Designing a minibinder for a nuclear transport factor 2 family protein

The target is a Bacteroidota protein of the nuclear transport factor 2 family, possibly a single domain of it. The site is a mostly helical surface where exposed hydrophobic side chains lie among charged and polar ones. All structures and binding outcomes here are computed, with no affinity measurements behind them.

Target sequence: MTKTEIAKAFSNGEFELTFQYLADNVLWTVVGENYFDCKKAVMNNCEQVSSYFKSVTTNFKMTNMIADNNLVAVCGTAEFIRDDKKANFVSACDVYEFNGNNKLQTITSYCIQEKNRISE

Starting binder, 76 residues: SEELRRRLRDLNRRAQGYMNAYLKLADENDSDNWTPEQDREAHELLKEVAKYRKALYALARENGITDPDELKRLVQ

Computed backbone of the complex, before any changes:
Amino acid sequence: MTKTEIAKAFSNGEFELTFQYLADNVLWTVVGENYFDCKKAVMNNCEQVSSYFKSVTTNFKMTNMIADNNLVAVCGTAEFIRDDKKANFVSACDVYEFNGNNKLQTITSYCIQEKNRISE
Amino acid sequence: SEELRRRLRDLNRRAQGYMNAYLKLADENDSDNWTPEQDREAHELLKEVAKYRKALYALARENGITDPDELKRLVQ
């Protein structure tokens, strides 16, 4: 897989195919919330997040992707819909840094929930 | 419900089987020294993981199991 294919798959919650491209010492920072240090910690969080995404209707939409050398930025939105419940809406930018072996060295996620949504 | 739990557990066991095979490949081999064949093997194993996890969560959702923690308990 190419850098842009890996980044897009990870941003879309299609994590499993990206696992082979995680550096052993990868760091995933969800800015203002959490961080996951090492491949096993990142993979574990991917599995927990994936179970949530697949338990509801999830509509991912990529709005922009910028690639320059070893850096890829993926901007998009995620809409989450559960039957008879209000949709949750997230705007995100994920920044991916690849090392010299085409492995993800850092992942930085900026996730913003819809500001005008009533807390429910 | 017993039939549903059996189907959920079967899908989870299949996904975990492929995941364990991938983890073994990754633990026994330095990714810097992987051949193209090992790279393809990892891809195919992880593709099977994704397939069975997708099926697991689809079956759970069809049957009203939307809490990830409940699903985790049911498949253990």

Initially, the binder's first helix sets Met19 and Tyr22 against target Phe19, while its second runs past target Gln20, Leu17 and Glu16 toward Glu47 and Lys54. Each step is compared with the parent sequence, the best design so far, which is replaced only when a variant improves on it. Changes always refer to binder residues.

1. With Asn20→Asp, the binder is expected to bind about as tightly. Neither side chain makes lasting contact with the target from this first-helix position, so the added charge has no partner. The parent stays.

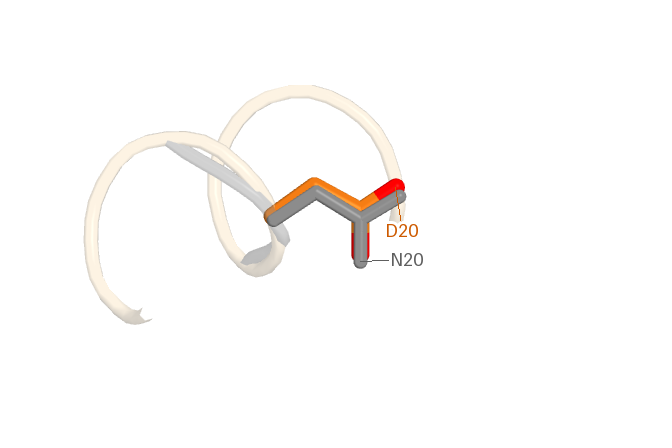
Binder Asn20→Asp, with no target residue near enough to draw; close-ups show old side chains in gray, new ones in orange and target residues in blue. Dashes in these pictures mark polar contacts in a single prediction; the discussion ignores those that don't recur across predictions.

2. Per the model, Tyr22→Met with Asp39→Thr probably impairs recognition severely. No reliable pose emerges. In the parent, Tyr22 rests against target Phe19 and Gln20 and hydrogen-bonds to their backbone and to target Lys39, while Asp39 bonds through its backbone to target Gln20. Methionine has neither ring nor hydroxyl, making it the likelier cause, though the changes are not separated.

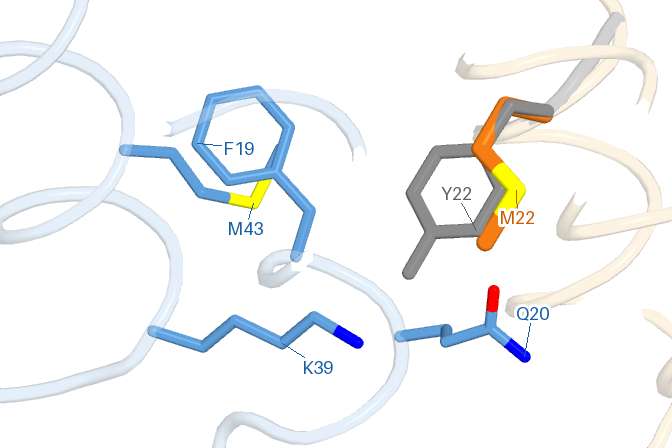
Tyr22→Met, laid onto the parent's pose, near target Phe19, Gln20, Lys39 and Met43.

3. The Asp32→Asn, His43→Leu, Arg53→Asn variant is predicted to be a far weaker binder. Its placement is uncertain. In the parent's second helix, His43 touches target Leu17 and Arg53 forms salt bridges with target Glu16 and Glu47; loop residue Asp32 only grazes target Asn101. Short, neutral asparagine cannot replace those bridges, which may explain much of the loss.

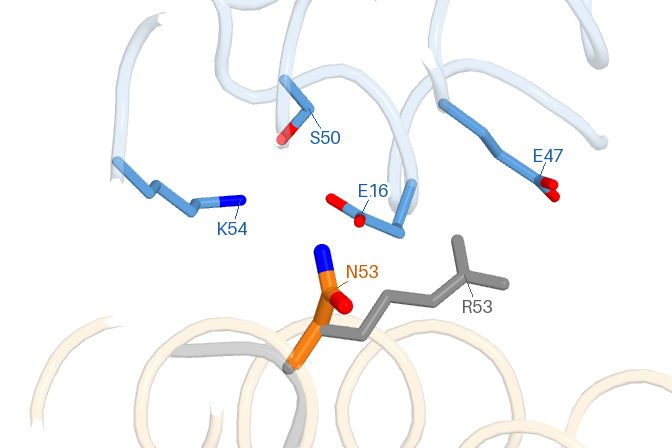
Arg53→Asn, laid onto the parent's pose, near target Glu16, Glu47, Ser50 and Lys54.

4. With Lys47→Val, binding is expected to stay about the same. Lysine only brushes target Leu17, whereas valine settles against it. The hydrophobic pairing is sensible, but the change is not kept.

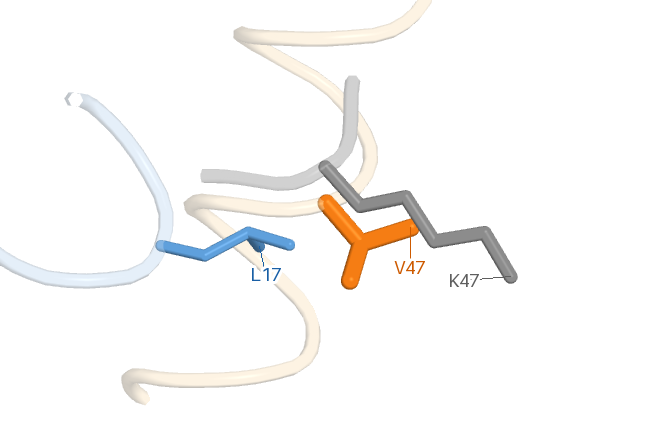
Lys47→Val beside target Leu17.

5. In the model, Asp39→Glu probably leaves recognition intact. This second-helix position trades its backbone hydrogen bond to target Gln20 for a bond to target Tyr21, apparently an even exchange. The parent stays.

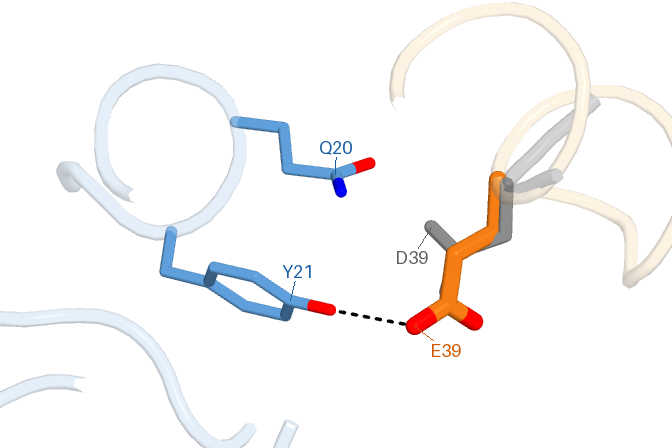
Asp39→Glu with target Gln20 and Tyr21.

6. Combining Ser1→Gly, Lys47→Val and Lys54→Asp gives a much stronger predicted binder. Position 1 stays out of contact, and Val47 again meets target Leu17. Binder Lys54 had no stable partner, but Asp54 forms a salt bridge with the target's own Lys54. Binder Arg61 also leaves target Thr57 for Ser55. Since valine alone made little difference, the charge reversal is the most plausible source of the gain, though it is not isolated. All three changes enter the parent sequence.

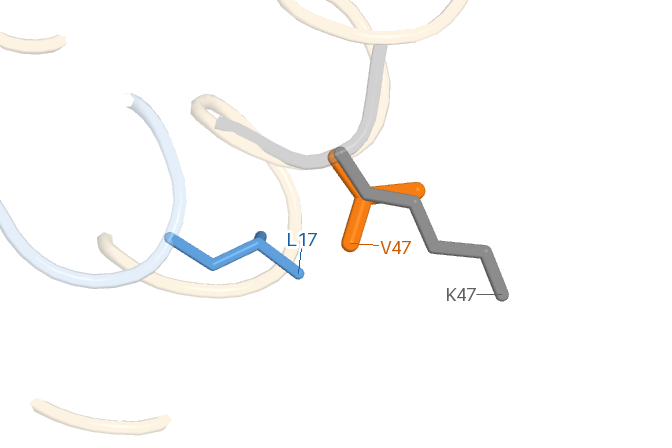
Lys47→Val against target Leu17.

7. With Tyr22→Trp, Asp39→Glu and Val49→Leu, the binder is expected to bind far less tightly. Tryptophan lies against target Phe19, Gln20 and Met43 but loses tyrosine's hydrogen bonds. Glu39 hardly reaches target Gln20, and binder Ala42 loses touch with it, while Leu49 keeps valine's contact with target Glu16. Glu39 was tolerated earlier, so suspicion falls mainly on tryptophan: a larger ring seems no substitute for a well-placed hydroxyl.

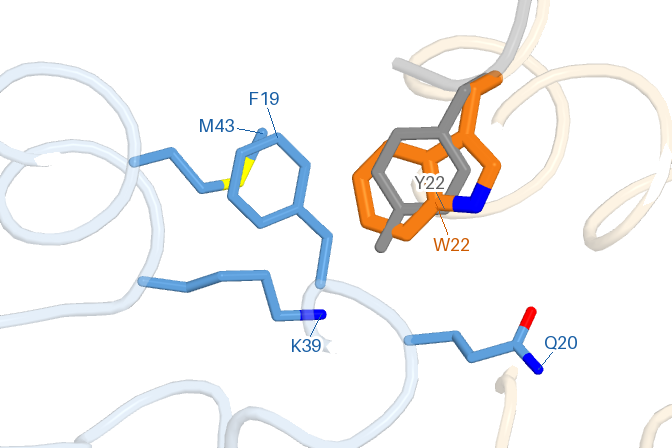
Tyr22→Trp among target Phe19, Gln20, Lys39 and Met43.

8. According to the model, Leu71→Val probably enhances recognition. Neither residue holds a contact with the target from this third-helix position. Elsewhere, binder Arg53 gains hydrogen bonds to target Ser50 and the Glu47 backbone, and Tyr57 reaches target Ser55. Binder Ser31 loses its bond to target Asp24, while Asp32 moves away from that like charge. The smaller side chain may let the helices settle differently. Val71 is carried forward.

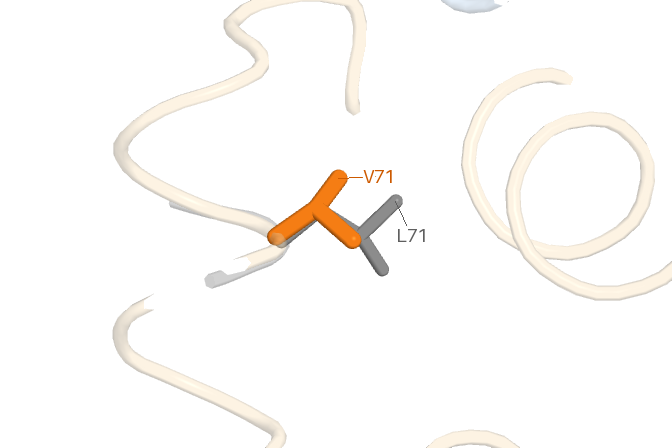
Leu71→Val, with no target residue near enough to draw.

9. The Arg13→Ser, Asn20→Asp variant is predicted to be neither stronger nor weaker. Both first-helix positions remain clear of the target. Binder Thr66 picks up a contact with target Arg82 without evident benefit, and the parent stays.

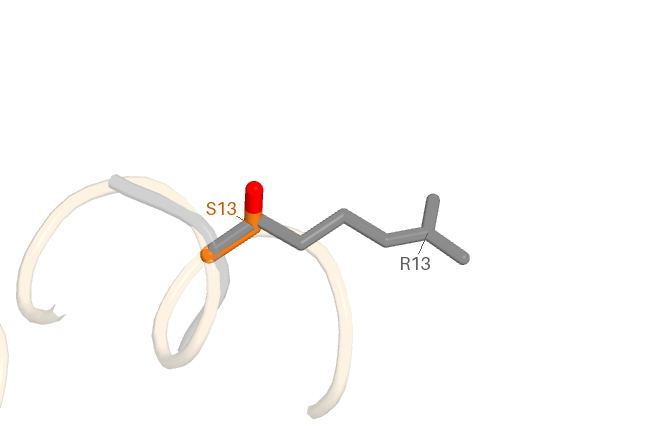
Arg13→Ser, with no target residue in drawing range.

10. With Ala42→Glu, Leu46→Tyr and Tyr57→Glu, the binder is expected to bind much less tightly. It finds no dependable pose. In the parent, Ala42 fits against target Gln20, Leu46 against target Glu16 and Phe19, and Tyr57 along target Ser51, Lys54 and Ser55. The larger residues at 42 and 46 could crowd the interface, while Glu57 gives up a broad aromatic surface.

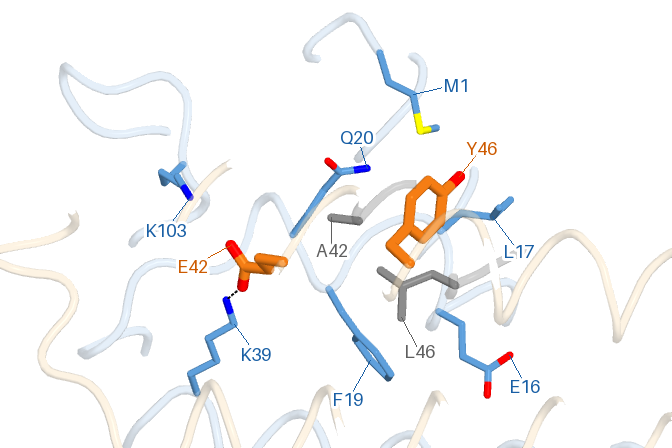
Leu46→Tyr and Ala42→Glu near target Glu16, Leu17, Phe19 and Gln20.

11. Per the model, Asn12→Ser with Trp34→Phe probably improves recognition. Position 12 has no stable target contact, and loop position 34 gives up a faint one with target Gln20. Nearby, binder Ser31 and Asp32 gain hydrogen bonds to target Asp24, although Asp32 again approaches a like charge. The loop may sit better with a smaller ring, but the contacts do not fully explain the gain. Both changes join the parent sequence.

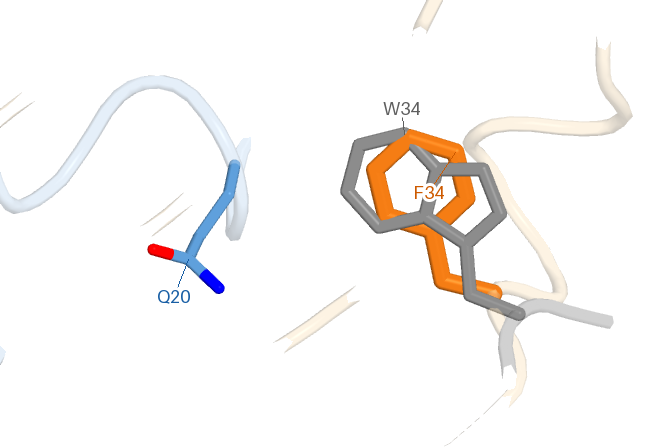
Trp34→Phe near target Gln20.

12. The Tyr18→Leu, Thr66→Asn variant has about the same predicted affinity as its parent. Position 18 stays off the interface. In the loop, Asn66 retains threonine's packing and backbone hydrogen bond with target Arg82 and adds a bond to target Asp83. An exposed hydrogen bond competes with water and may be worth little. Neither change is kept.

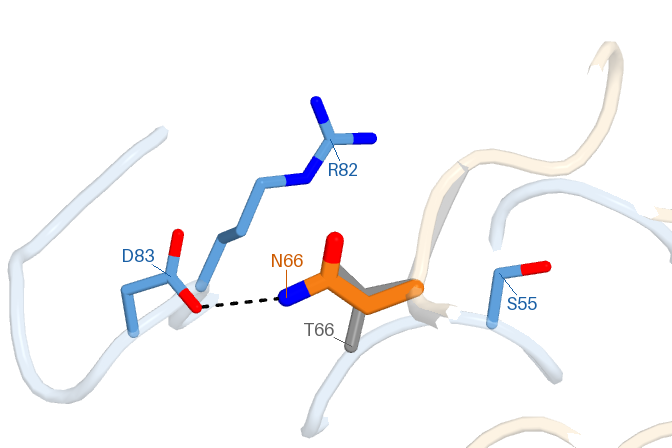
Thr66→Asn with target Ser55, Arg82 and Asp83.

13. With Asp32→Phe and Arg53→Lys, binding is expected to be far weaker. Phe32 leaves target Asp24 for Asn101, and its neighbours Ser31 and Asn33 lose their hydrogen bonds to the target. Lys53 keeps the salt bridge to target Glu47 but loses target Glu16, Ser50 and the Glu47 backbone. Arginine's branched tip can serve more partners than lysine's amine, so charge alone may not suffice, although the disturbed loop could also contribute.

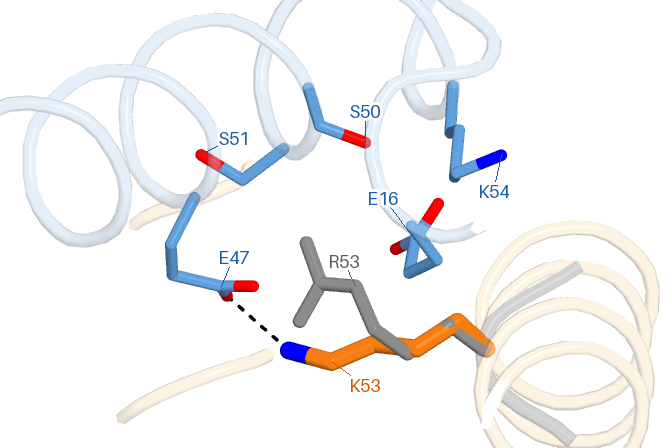
Arg53→Lys among target Glu16, Glu47, Ser50 and Lys54.

14. In the model, Val49→Arg, Asp54→Gln and Thr66→Asn together probably impair recognition. Arg49 still touches target Glu16 and adds a salt bridge to target Glu47, and Asn66 again bonds to target Asp83. However, Gln54 offers target Lys54 only a hydrogen bond, and binder Val47 slips off target Leu17. Losing the Asp54 charge pair would fit step 6, though Arg49 might also compete with binder Arg53.

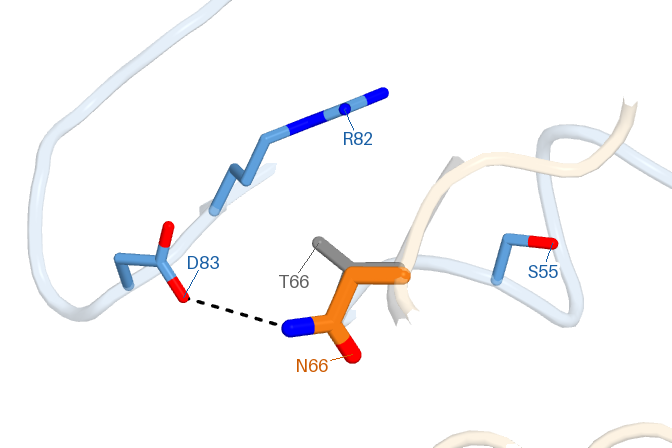
Thr66→Asn beside target Ser55, Arg82 and Asp83.

15. The Tyr22→Val, Leu46→Phe, Arg53→Leu variant is computed to be much the weaker binder. No convincing pose results. Valine lacks the hydroxyl that reaches target Lys39, phenylalanine adds bulk beside target Phe19, and leucine cannot pair with the target's glutamates. Any of these could be responsible.

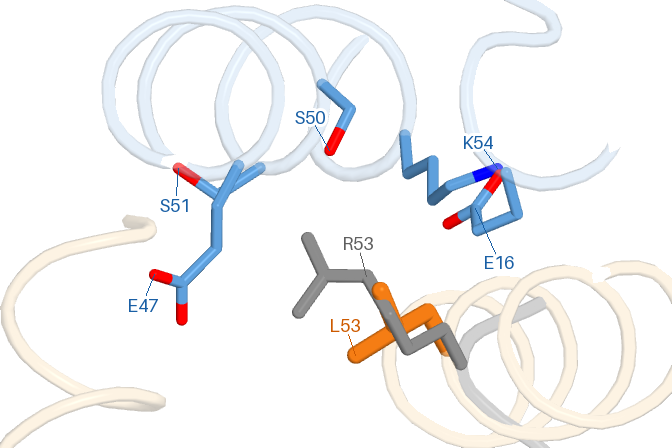
Arg53→Leu, laid onto the parent's pose, near target Glu16, Glu47 and Ser50.

16. With Tyr22→Gly, Asp32→Tyr and Lys72→Glu, the binder is expected to bind far less tightly. The model cannot place it with confidence. Glycine removes the side chain resting on target Phe19 and Gln20 and tends to destabilize helices, while Tyr32 brings bulk to the loop beside target Asp24. Lys72, in the third helix, only skims target Gln48 and Ser51, so it seems the least likely cause.

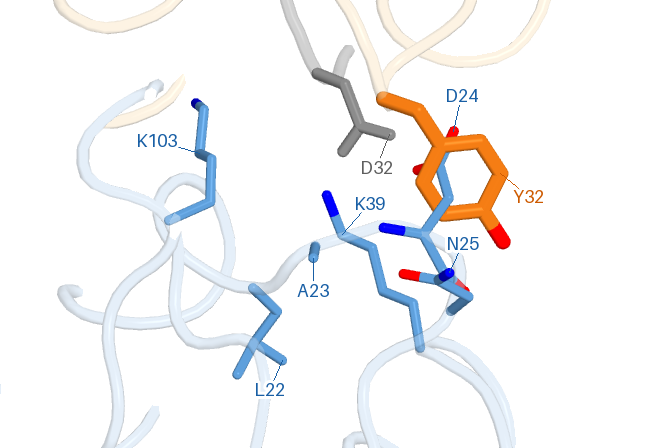
Asp32→Tyr, laid onto the parent's pose, near target Ala23, Asp24 and Lys103.

17. Per the model, Tyr22→Met, Asp39→Arg and Leu46→Met probably do great harm to recognition. The binder moves to a different patch: Met22 meets target Ala73 and Cys93, Met46 meets target Leu71, Val72, Ala73 and Val95, and Arg39 bonds to the backbone of target Ala67. The relocation suggests that the original hold around target Phe19 and Gln20 is lost.

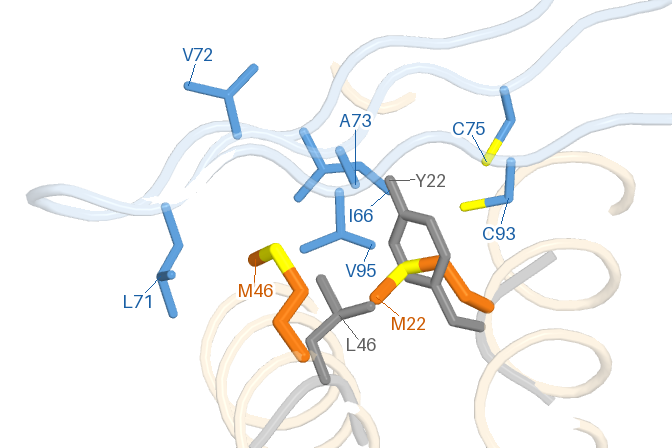
Tyr22→Met and Leu46→Met, with the parent laid onto the variant's pose, near target Leu71, Ala73, Cys93 and Val95.

18. The Tyr57→Thr, Arg61→Gln variant is predicted to be the weaker binder. Thr57 still touches target Lys54 but not Ser51, and Gln61 keeps the bond to the target Lys54 backbone but leaves Ser55. Binder Arg53 also loses hydrogen bonds, and Pro68 parts from target Tyr52. The shorter side chains seem to loosen this end of the interface.

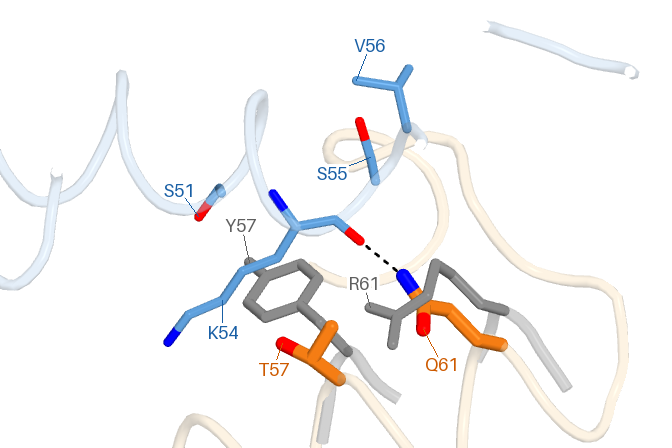
Tyr57→Thr and Arg61→Gln with target Ser51, Lys54, Ser55 and Val56.

The best design overall comes from step 11 and carries Ser1→Gly, Asn12→Ser, Trp34→Phe, Lys47→Val, Lys54→Asp and Leu71→Val. Its interface is modelled with confidence, and it is predicted to bind far better than the starting design.

Final binder: GEELRRRLRDLSRRAQGYMNAYLKLADENDSDNFTPEQDREAHELLVEVAKYRDALYALARENGITDPDEVKRLVQ

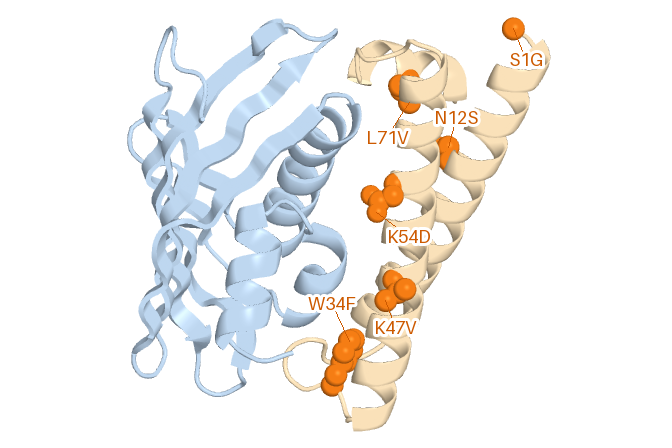
The final complex, with the target pale blue, the binder pale orange and side chains that differ from the start as orange spheres.

For this target, the predictions favor a binder that covers the patch around target Phe19 and Gln20 and complements the neighbouring charges. Binder position 22 suits tyrosine, whose ring packs while its hydroxyl forms hydrogen bonds, supported by small Ala42 and aliphatic Leu46. Position 53 suits arginine, spanning target Glu16 and Glu47, and position 54 an acid facing target Lys54. Tyr57 and Arg61 supply the reach to cover target Ser51, Lys54 and Ser55. These preferences are inferred from changes made in groups.

The predictions also favor valine over leucine at binder position 71, away from the interface, and they tolerate the tested changes at 13, 18 and 20. They argue against replacing Tyr22 or Arg53, adding bulk at 42 or 46, putting an aromatic ring at 32, or shortening 57 and 61 together. An extra contact at the rim, as with Val47 or Asn66, is not by itself a reason to expect tighter binding.